A nanobody against a MarR family protein

A tryptophan on one of the target's helices marks this site, with a second tryptophan on a nearby loop and a glutamate a helical turn away. The target is a MarR family protein from Actinomyces massiliensis, possibly just one domain of it, and the binder is a 121-residue nanobody. All structures here are computed, and every change in binding is a prediction model's judgment of the interface, not a measurement.

Target sequence: MTTAQFTAMAALANGERTQAEVAVAIAVDPRNIGATVKQLVAVGWVQTRRHPEDARARLLSLTPEGQAWWSALQPTLRTERERFFQALTPKELSTLEDLLGRLESFHAGGSTNARDVEELDI

Starting binder: QVQLVESGGGLVQAGGSLRLSCAASGYTSGITQAGWFRQAPGKEREGVAAMNLRNDATLYADSVKGRFTISRDKGKNTVYLQMDSLKPEDTATYYCAAAVRDSSGYFKIHWGQGTQVTVSS

In silico complex, binder last:
Amino acid sequence: MTTAQFTAMAALANGERTQAEVAVAIAVDPRNIGATVKQLVAVGWVQTRRHPEDARARLLSLTPEGQAWWSALQPTLRTERERFFQALTPKELSTLEDLLGRLESFHAGGSTNARDVEELDI
Amino acid sequence: QVQLVESGGGLVQAGGSLRLSCAASGYTSGITQAGWFRQAPGKEREGVAAMNLRNDATLYADSVKGRFTISRDKGKNTVYLQMDSLKPEDTATYYCAAAVRDSSGYFKIHWGQGTQVTVSS
Repeated sequence: MTTAQFTAMAALANGERTQAEVAVAIAVDPRNIGATVKQLVAVGWVQTRRHPEDARARLLSLTPEGQAWWSALQPTLRTERERFFQALTPKELSTLEDLLGRLESFHAGGSTNARDVEELDI
Repeated sequence: QVQLVESGGGLVQAGGSLRLSCAASGYTSGITQAGWFRQAPGKEREGVAAMNLRNDATLYADSVKGRFTISRDKGKNTVYLQMDSLKPEDTATYYCAAAVRDSSGYFKIHWGQGTQVTVSS
């Protein structure tokens, strides 16, 4: 994946954009963005549709596959997580995991415990 | 449930060739796209080549165009990377990757363990 292709996908990661908006976001000559978009469409990472209010504009978005590839290429979040936890020993990390697991169990179901809700109703 | 195993890496002199293989096993019917990525020490992982397995459309990094070729064996669930005219800057760990559609219709990327390619001058 070229730098242009990578940055085009980054510009689309948070939602649909016009081809012109993508060209501006990645600082590429608008005459060159067409080739980048064509390649990404052919491989199945980007999709296009006509702009509903401006027939001269083309809307670009990541395909489901493109979104998956983009998410998988974000090693920075993994590296930042490793750096965040490096102050802890493996034993301390295990203890933290246990403690978080206990909190999750207490709050099972994504709300106040069903028992707590029932007690309030009584 | 999809497993990807790379092979064919090694040490080669500049100007030489290697052919990497990526064999898929397990739930392979959901694989729609495949690619090769590489990571050199101290650098971010970068895309090298990709293929849409439905239409055989391919995409290459500019640094490898004309030297590397992605291909596949339709009958063997295997994707290849033919690497010709190798340069020292091609030295990296090479990873096979596949986009797999799950039962909910979402795509997840599966990665191989990587194979080392070292190009000496």

Numbering runs sequentially along each chain, with no antibody scheme. At the start, the target's helical tryptophan, Trp69, touches binder Phe37, Ala97, Ala99 and Ile109. Its loop tryptophan, Trp45, meets binder Ala50, and binder Gln33 hydrogen-bonds to both. CDR2 lies along target Gln39, Ala42 and Val43, while CDR3 reaches target Pro64 and Glu65. Every substitution is made in the binder, on the running best.

Round 1. The variant with p.Ala99Leu and p.Phe107Pro shows improved predicted binding. Both positions are in CDR3. Ala99 touches only target Trp69, whereas the longer leucine also reaches Glu65 and Ala68, and proline keeps the phenylalanine's contacts with target Pro64 and Glu65. Binder Arg101 gains a salt bridge to that glutamate. Binder Gln33 settles against target Trp69 and loses its hydrogen bond to the target's Gly44 backbone. Fuller nonpolar coverage of the helix is a plausible cause, though the substitutions cannot be credited separately. Both carry forward.

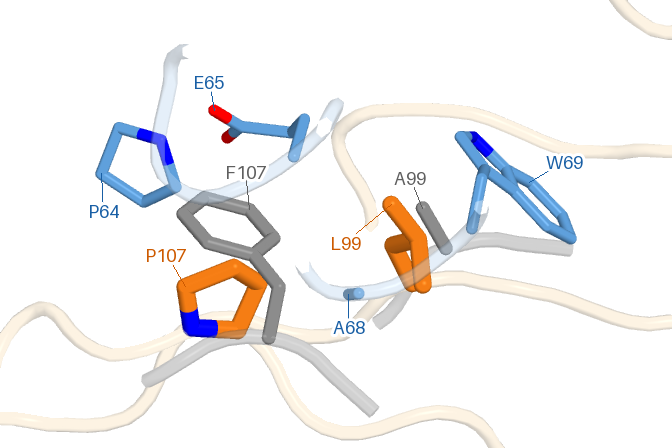
Substitutions p.Ala99Leu and p.Phe107Pro by target Pro64, Glu65, Ala68 and Trp69, with old side chains gray, new ones orange and target residues blue. Only one of the repeated predictions is pictured each time, with dashes for its possible hydrogen bonds; the description keeps to bonds found in a majority of the models.

Round 2. What p.Gly35Thr with p.Asn52Phe does to predicted binding is reduce it sharply. In the running best, Gly35 of CDR1 only grazes target Trp69, and Asn52 of CDR2 rests against target Val43 and hydrogen-bonds to its backbone. The variant cannot be placed reliably, so there are no new contacts to read. Threonine may crowd the tryptophan, and phenylalanine has no side-chain donor for that bond. Neither is kept.

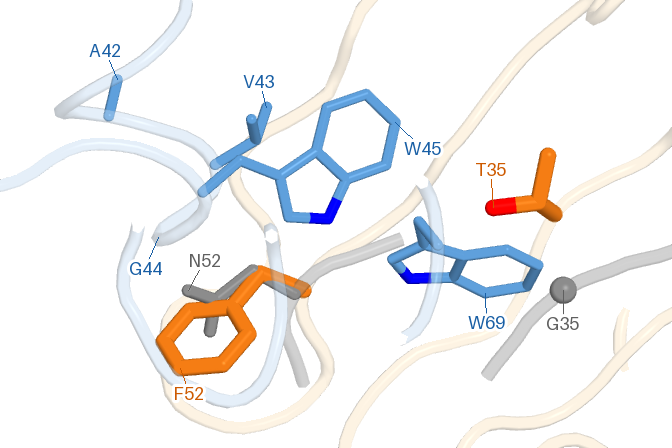
Substitutions p.Gly35Thr and p.Asn52Phe near target Ala42, Val43, Gly44, Trp45 and Trp69.

Round 3. My read on p.Ala50Asp: probably a loss in affinity. This CDR2 position leans on target Trp45 before and after, but the aspartate makes no hydrogen bond to the target. A carboxylate sheltered from water without a partner is costly, which may explain the result. The running best keeps alanine.

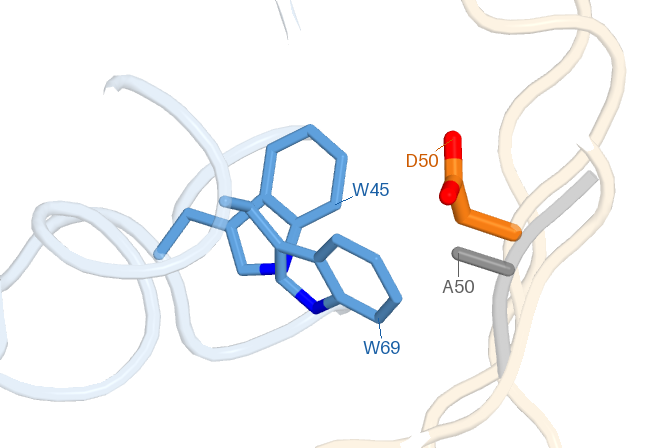
Substitution p.Ala50Asp beside target Trp45 and Trp69.

Round 4. Computationally, the binder carrying p.Ala50Val and p.Leu59Arg binds far less favorably than the running best. Beforehand, Ala50 touches target Trp45, and Leu59, also in CDR2, covers target Val43 and Trp45. Afterward, no dependable binding arrangement emerges. A branched residue at 50 and a long cation on a nonpolar patch are both suspects, and both are dropped.

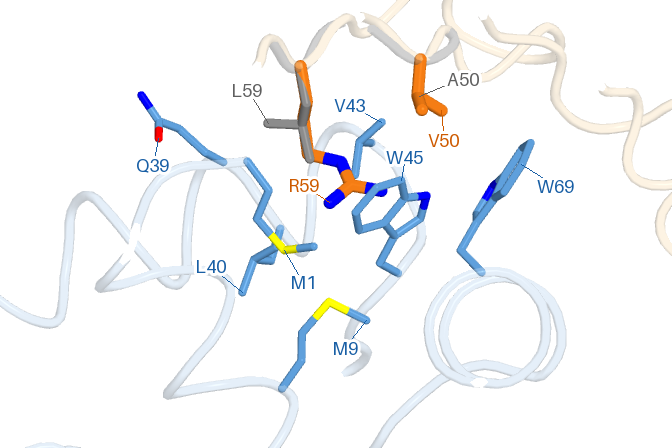
Substitutions p.Ala50Val and p.Leu59Arg, laid onto the earlier design's pose, near target Met1, Gln39, Val43, Trp45 and Trp69.

Round 5. The p.Asn52Met mutant is predicted to bind less tightly than the running best. Methionine still touches target Val43 but gives up the hydrogen bond to its backbone. Nonpolar contact alone seems a poor replacement for the amide, so Asn52 stays.

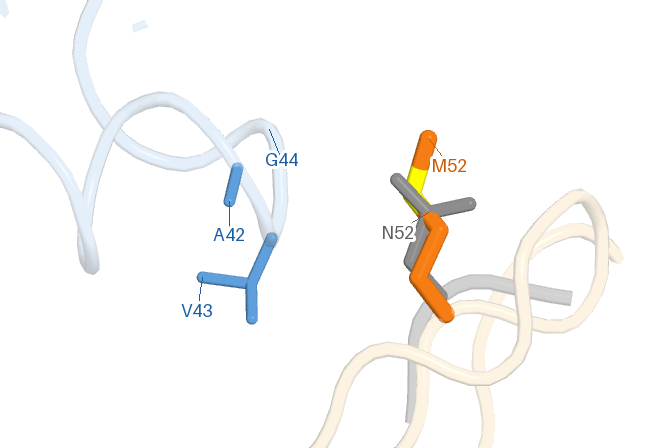
Substitution p.Asn52Met beside target Ala42, Val43 and Gly44.

Round 6. If the binder acquires p.Asn52His and p.Pro107Met, the complex is expected to be less stable. Histidine, although polar, also touches target Val43 without making the backbone bond. Met107 meets target Pro64 and Glu65 just as proline does, and binder Asp62 gains a hydrogen bond to the backbone of target Thr3. The missing bond at 52 echoes round 5, but the loss of proline's rigidity could also contribute. The pair is discarded.

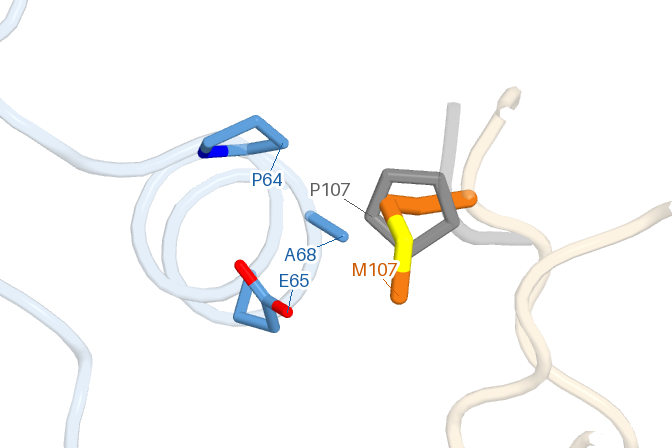
Substitution p.Pro107Met beside target Pro64, Glu65 and Ala68.

Round 7. The p.Leu99Tyr variant shows greatly reduced predicted binding. Tyrosine retains the leucine's contacts with target Glu65, Ala68 and Trp69 and extends to Pro64, while binder Gln33 no longer presses against target Trp69. The ring may be too bulky and disturb its neighbors, though the contacts alone hardly explain so large a drop. Leu99 remains.

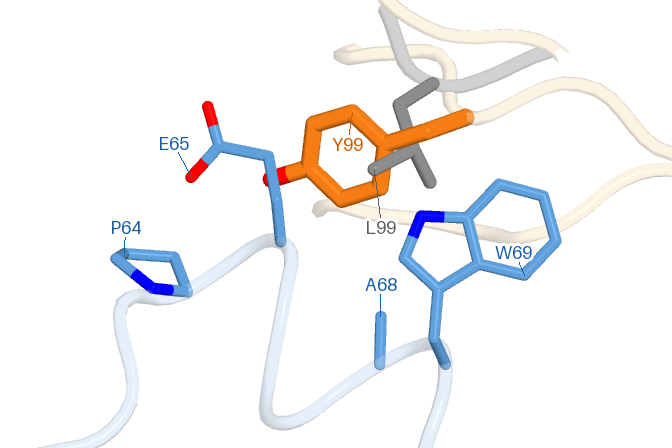
Substitution p.Leu99Tyr against target Pro64, Glu65, Ala68 and Trp69.

Round 8. The predicted effect of p.Gln33His with p.Asp56Gly is to improve binding. In CDR1, histidine preserves the glutamine's hydrogen bonds to target Trp45 and the Val43 backbone, along with its contact with Glu65. It lets go of target Trp69 and lays its ring against Trp45. Position 56 in CDR2 has no lasting target contact in either form. Elsewhere, binder Ala50 reaches target Trp69, binder Leu59 reaches target Gln5, and binder Asp62 bonds to the target's Thr3 backbone. The imidazole may suit this aromatic neighborhood, or glycine may let CDR2 relax. Both enter the running best.

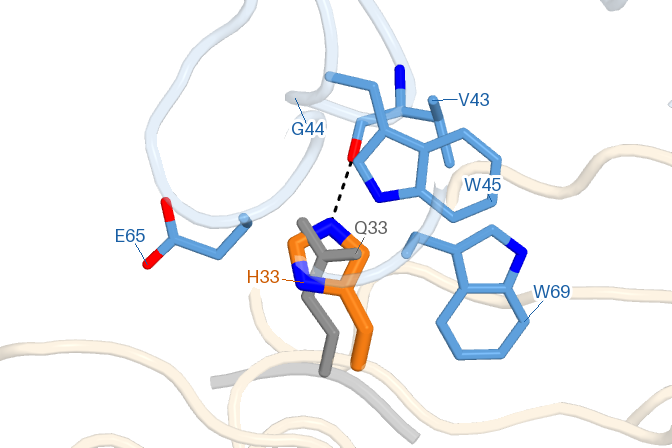
Substitution p.Gln33His among target Val43, Gly44, Trp45, Glu65 and Trp69.

Round 9. My read on p.Ile109Val: probably no real difference in affinity. Ile109 in CDR3 touches target Trp69 and Ala72, and the shorter valine reaches only Ala72. This particular contact with the tryptophan appears to add little. Isoleucine is retained.

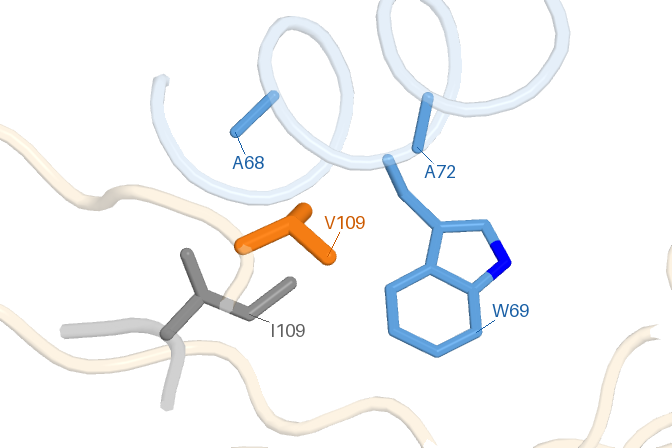
Substitution p.Ile109Val near target Ala68, Trp69 and Ala72.

Round 10. Computationally, the binder carrying p.Ala50Asp binds more favorably than the running best. Alanine merely touches target Trp45 and Trp69, whereas aspartate now also hydrogen-bonds to both, as suits a carboxylate facing indole NH groups. Binder His33 gives up its bond to target Trp45, binder Leu59 trades that tryptophan for target Met1, and binder Leu99 picks up contact with it.

The same substitution loses ground in round 3, and the backgrounds differ only by His33 and Gly56. A reasonable inference is that Gln33 occupies both tryptophans' donors, while histidine leaves Trp69 free and can yield Trp45. Asp50 carries forward.

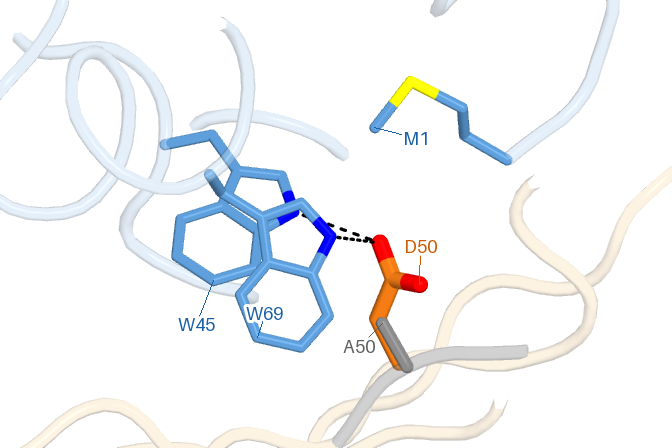
Substitution p.Ala50Asp near target Met1, Trp45 and Trp69.

Round 11. The mutant with p.Asp50Leu and p.Arg101Asn is predicted to bind much less tightly. Leucine touches target Val43, Trp45 and Trp69 but cannot hydrogen-bond to the indoles. In CDR3, Asn101 reduces the salt bridge with target Glu65 to a hydrogen bond. Binder Ala57, Leu59 and Asp62 also lose their holds on target Val43, Met1 and the Thr3 backbone, respectively. With polar anchors weakened at both positions, the blame cannot be divided. The running best stands.

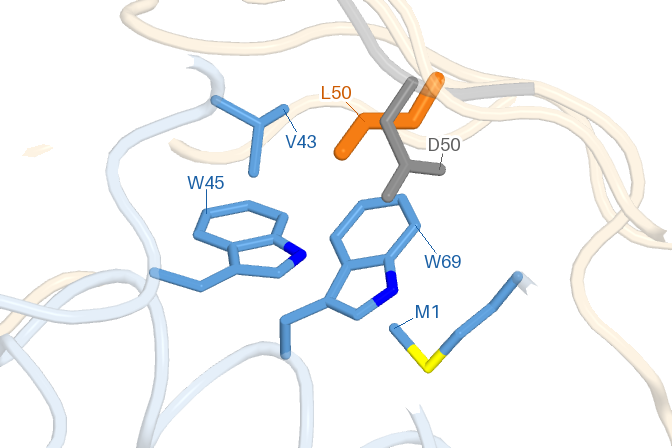
Substitution p.Asp50Leu near target Met1, Val43, Trp45 and Trp69.

Round 12. Assuming the binder acquires p.Asp102Asn, the modelled complex is about as stable as before. Neither residue at this CDR3 position engages the target consistently, so removing the charge probably has little to act on. Asp102 stays.

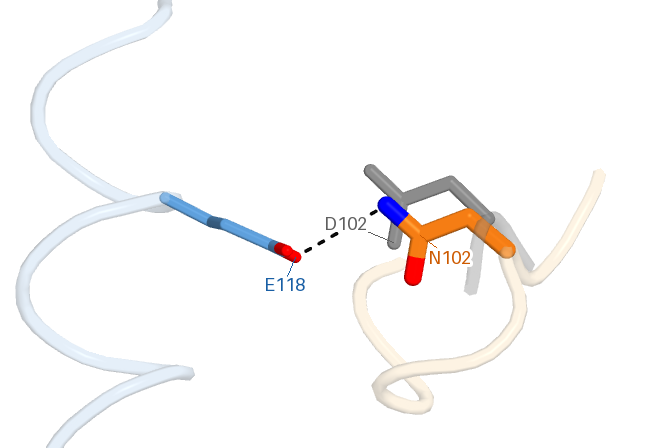
Substitution p.Asp102Asn, with the old binder laid onto the new pose and target Glu118 drawn.

Round 13. The variant with p.Ser103Asp and p.Tyr106Gly shows essentially unchanged predicted binding. Both CDR3 positions lack a persistent target contact before and after, which may be why an added charge and a deleted ring pass almost unnoticed. Neither is adopted.

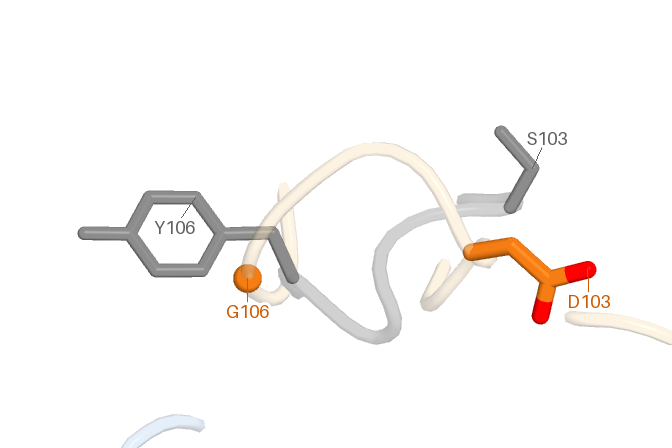
Substitutions p.Ser103Asp and p.Tyr106Gly, with no target residue close enough to draw.

Round 14. What p.Leu99Asn with p.Pro107Val does to predicted binding is reduce it greatly. Asparagine stays against target Glu65 and Trp69 and adds a hydrogen bond to the Glu65 backbone, but loses the leucine's contact with Trp45. Val107 keeps the proline's partners, target Pro64 and Glu65. Binder Asp50 loses its bond to target Trp45, binder Leu59 leaves target Gln39, and binder Asp62 loses a bond to target Thr3. A polar amide may fill the space by the tryptophans poorly, although valine could also reshape the loop. Both are set aside.

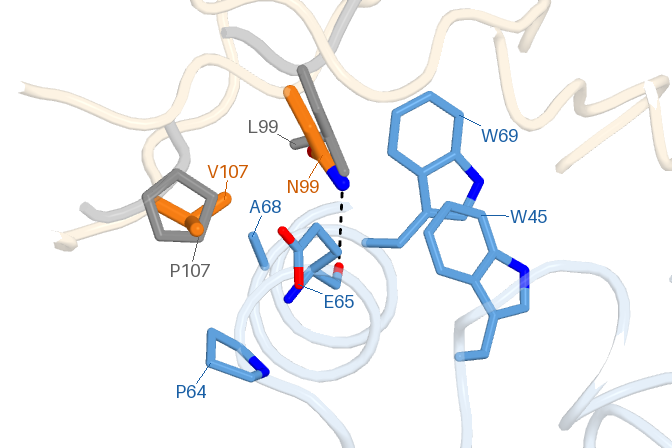
Substitutions p.Leu99Asn and p.Pro107Val near target Trp45, Pro64, Glu65, Ala68 and Trp69.

Round 15. My read on p.Asp50Asn with p.Leu59Lys: probably a large loss in affinity. In the running best, Asp50 bonds to both target tryptophans and Leu59 nestles among target Met1, Gln5, Gln39 and Val43. The variant's position on the target is too uncertain to interpret. Asparagine is a weaker acceptor than aspartate, and lysine brings a charge to 59 as arginine does in round 4, but each time position 50 changes too. Nothing carries forward.

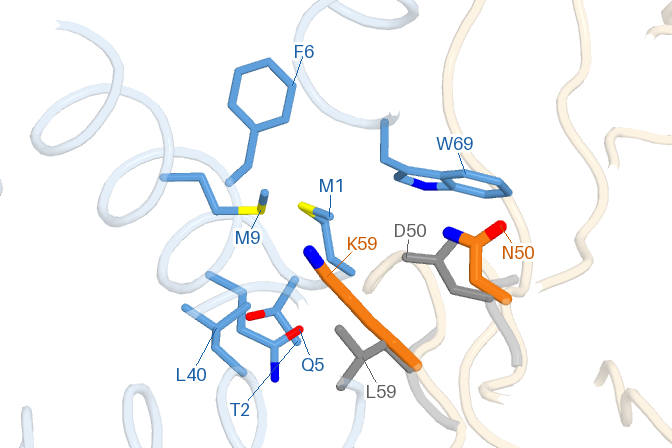
Substitutions p.Asp50Asn and p.Leu59Lys, laid onto the earlier design's pose, near target Met1, Thr2, Gln5, Phe6, Met9, Leu40 and Trp69.

Round 16. Computationally, the binder carrying p.Asp50Ala and p.Lys108Glu compares unfavorably with the running best. Alanine touches target Trp45 and Trp69 without bonding to them, and position 108 in CDR3 holds no regular target contact with either charge. Binder His33 and Leu59 recover their earlier interactions with target Trp45, while binder Leu99 loses that tryptophan and Leu59 loses target Gln5. This largely reverses round 10, so the missing carboxylate is the likelier cause. The pair is not kept.

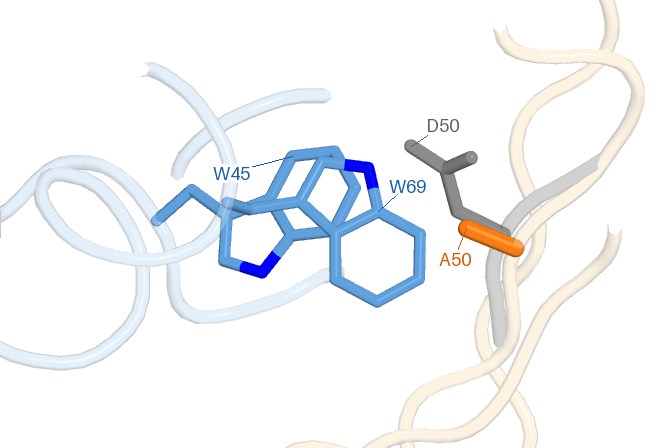
Substitution p.Asp50Ala beside target Trp45 and Trp69, with the old binder laid onto the new pose.

The overall best is the design from round 10, carrying p.Gln33His, p.Ala50Asp, p.Asp56Gly, p.Ala99Leu and p.Phe107Pro. It is predicted to bind far better than the starting nanobody, with a confidently modelled interface.

Final binder: QVQLVESGGGLVQAGGSLRLSCAASGYTSGITHAGWFRQAPGKEREGVADMNLRNGATLYADSVKGRFTISRDKGKNTVYLQMDSLKPEDTATYYCAALVRDSSGYPKIHWGQGTQVTVSS

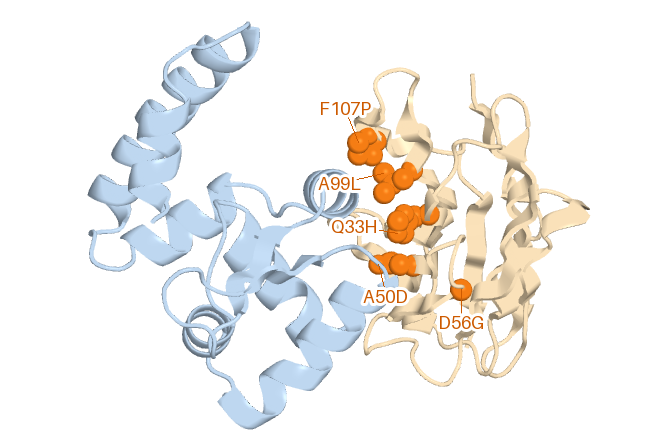
The whole final complex, with the target pale blue, the binder pale orange and side chains that differ from the start as orange spheres.

Against this target, the predictions favor a binder that both covers and hydrogen-bonds to Trp45 and Trp69. On the binder, that means aspartate at 50, in the company of His33 and Gly56, and a medium aliphatic side chain, leucine, at 99, with Phe37 and Ala97 also against target Trp69. Binder Asn52 supplies an amide for the target's Val43 backbone. The favored design also has Arg101 paired with target Glu65, Pro107 against target Pro64, and Leu59 and Asp62 along the target's N-terminal end, though none of these is tested alone.

The predictions disfavor tyrosine at binder position 99, side chains at 52 that forfeit the backbone bond, and Asp50 in the earlier background with Gln33. On evidence from paired substitutions only, they also argue against a cation at 59, threonine at 35, asparagine at 99 or 101, and valine, leucine or asparagine at 50. The changes tried at binder positions 102, 103, 106 and 109 make little predicted difference.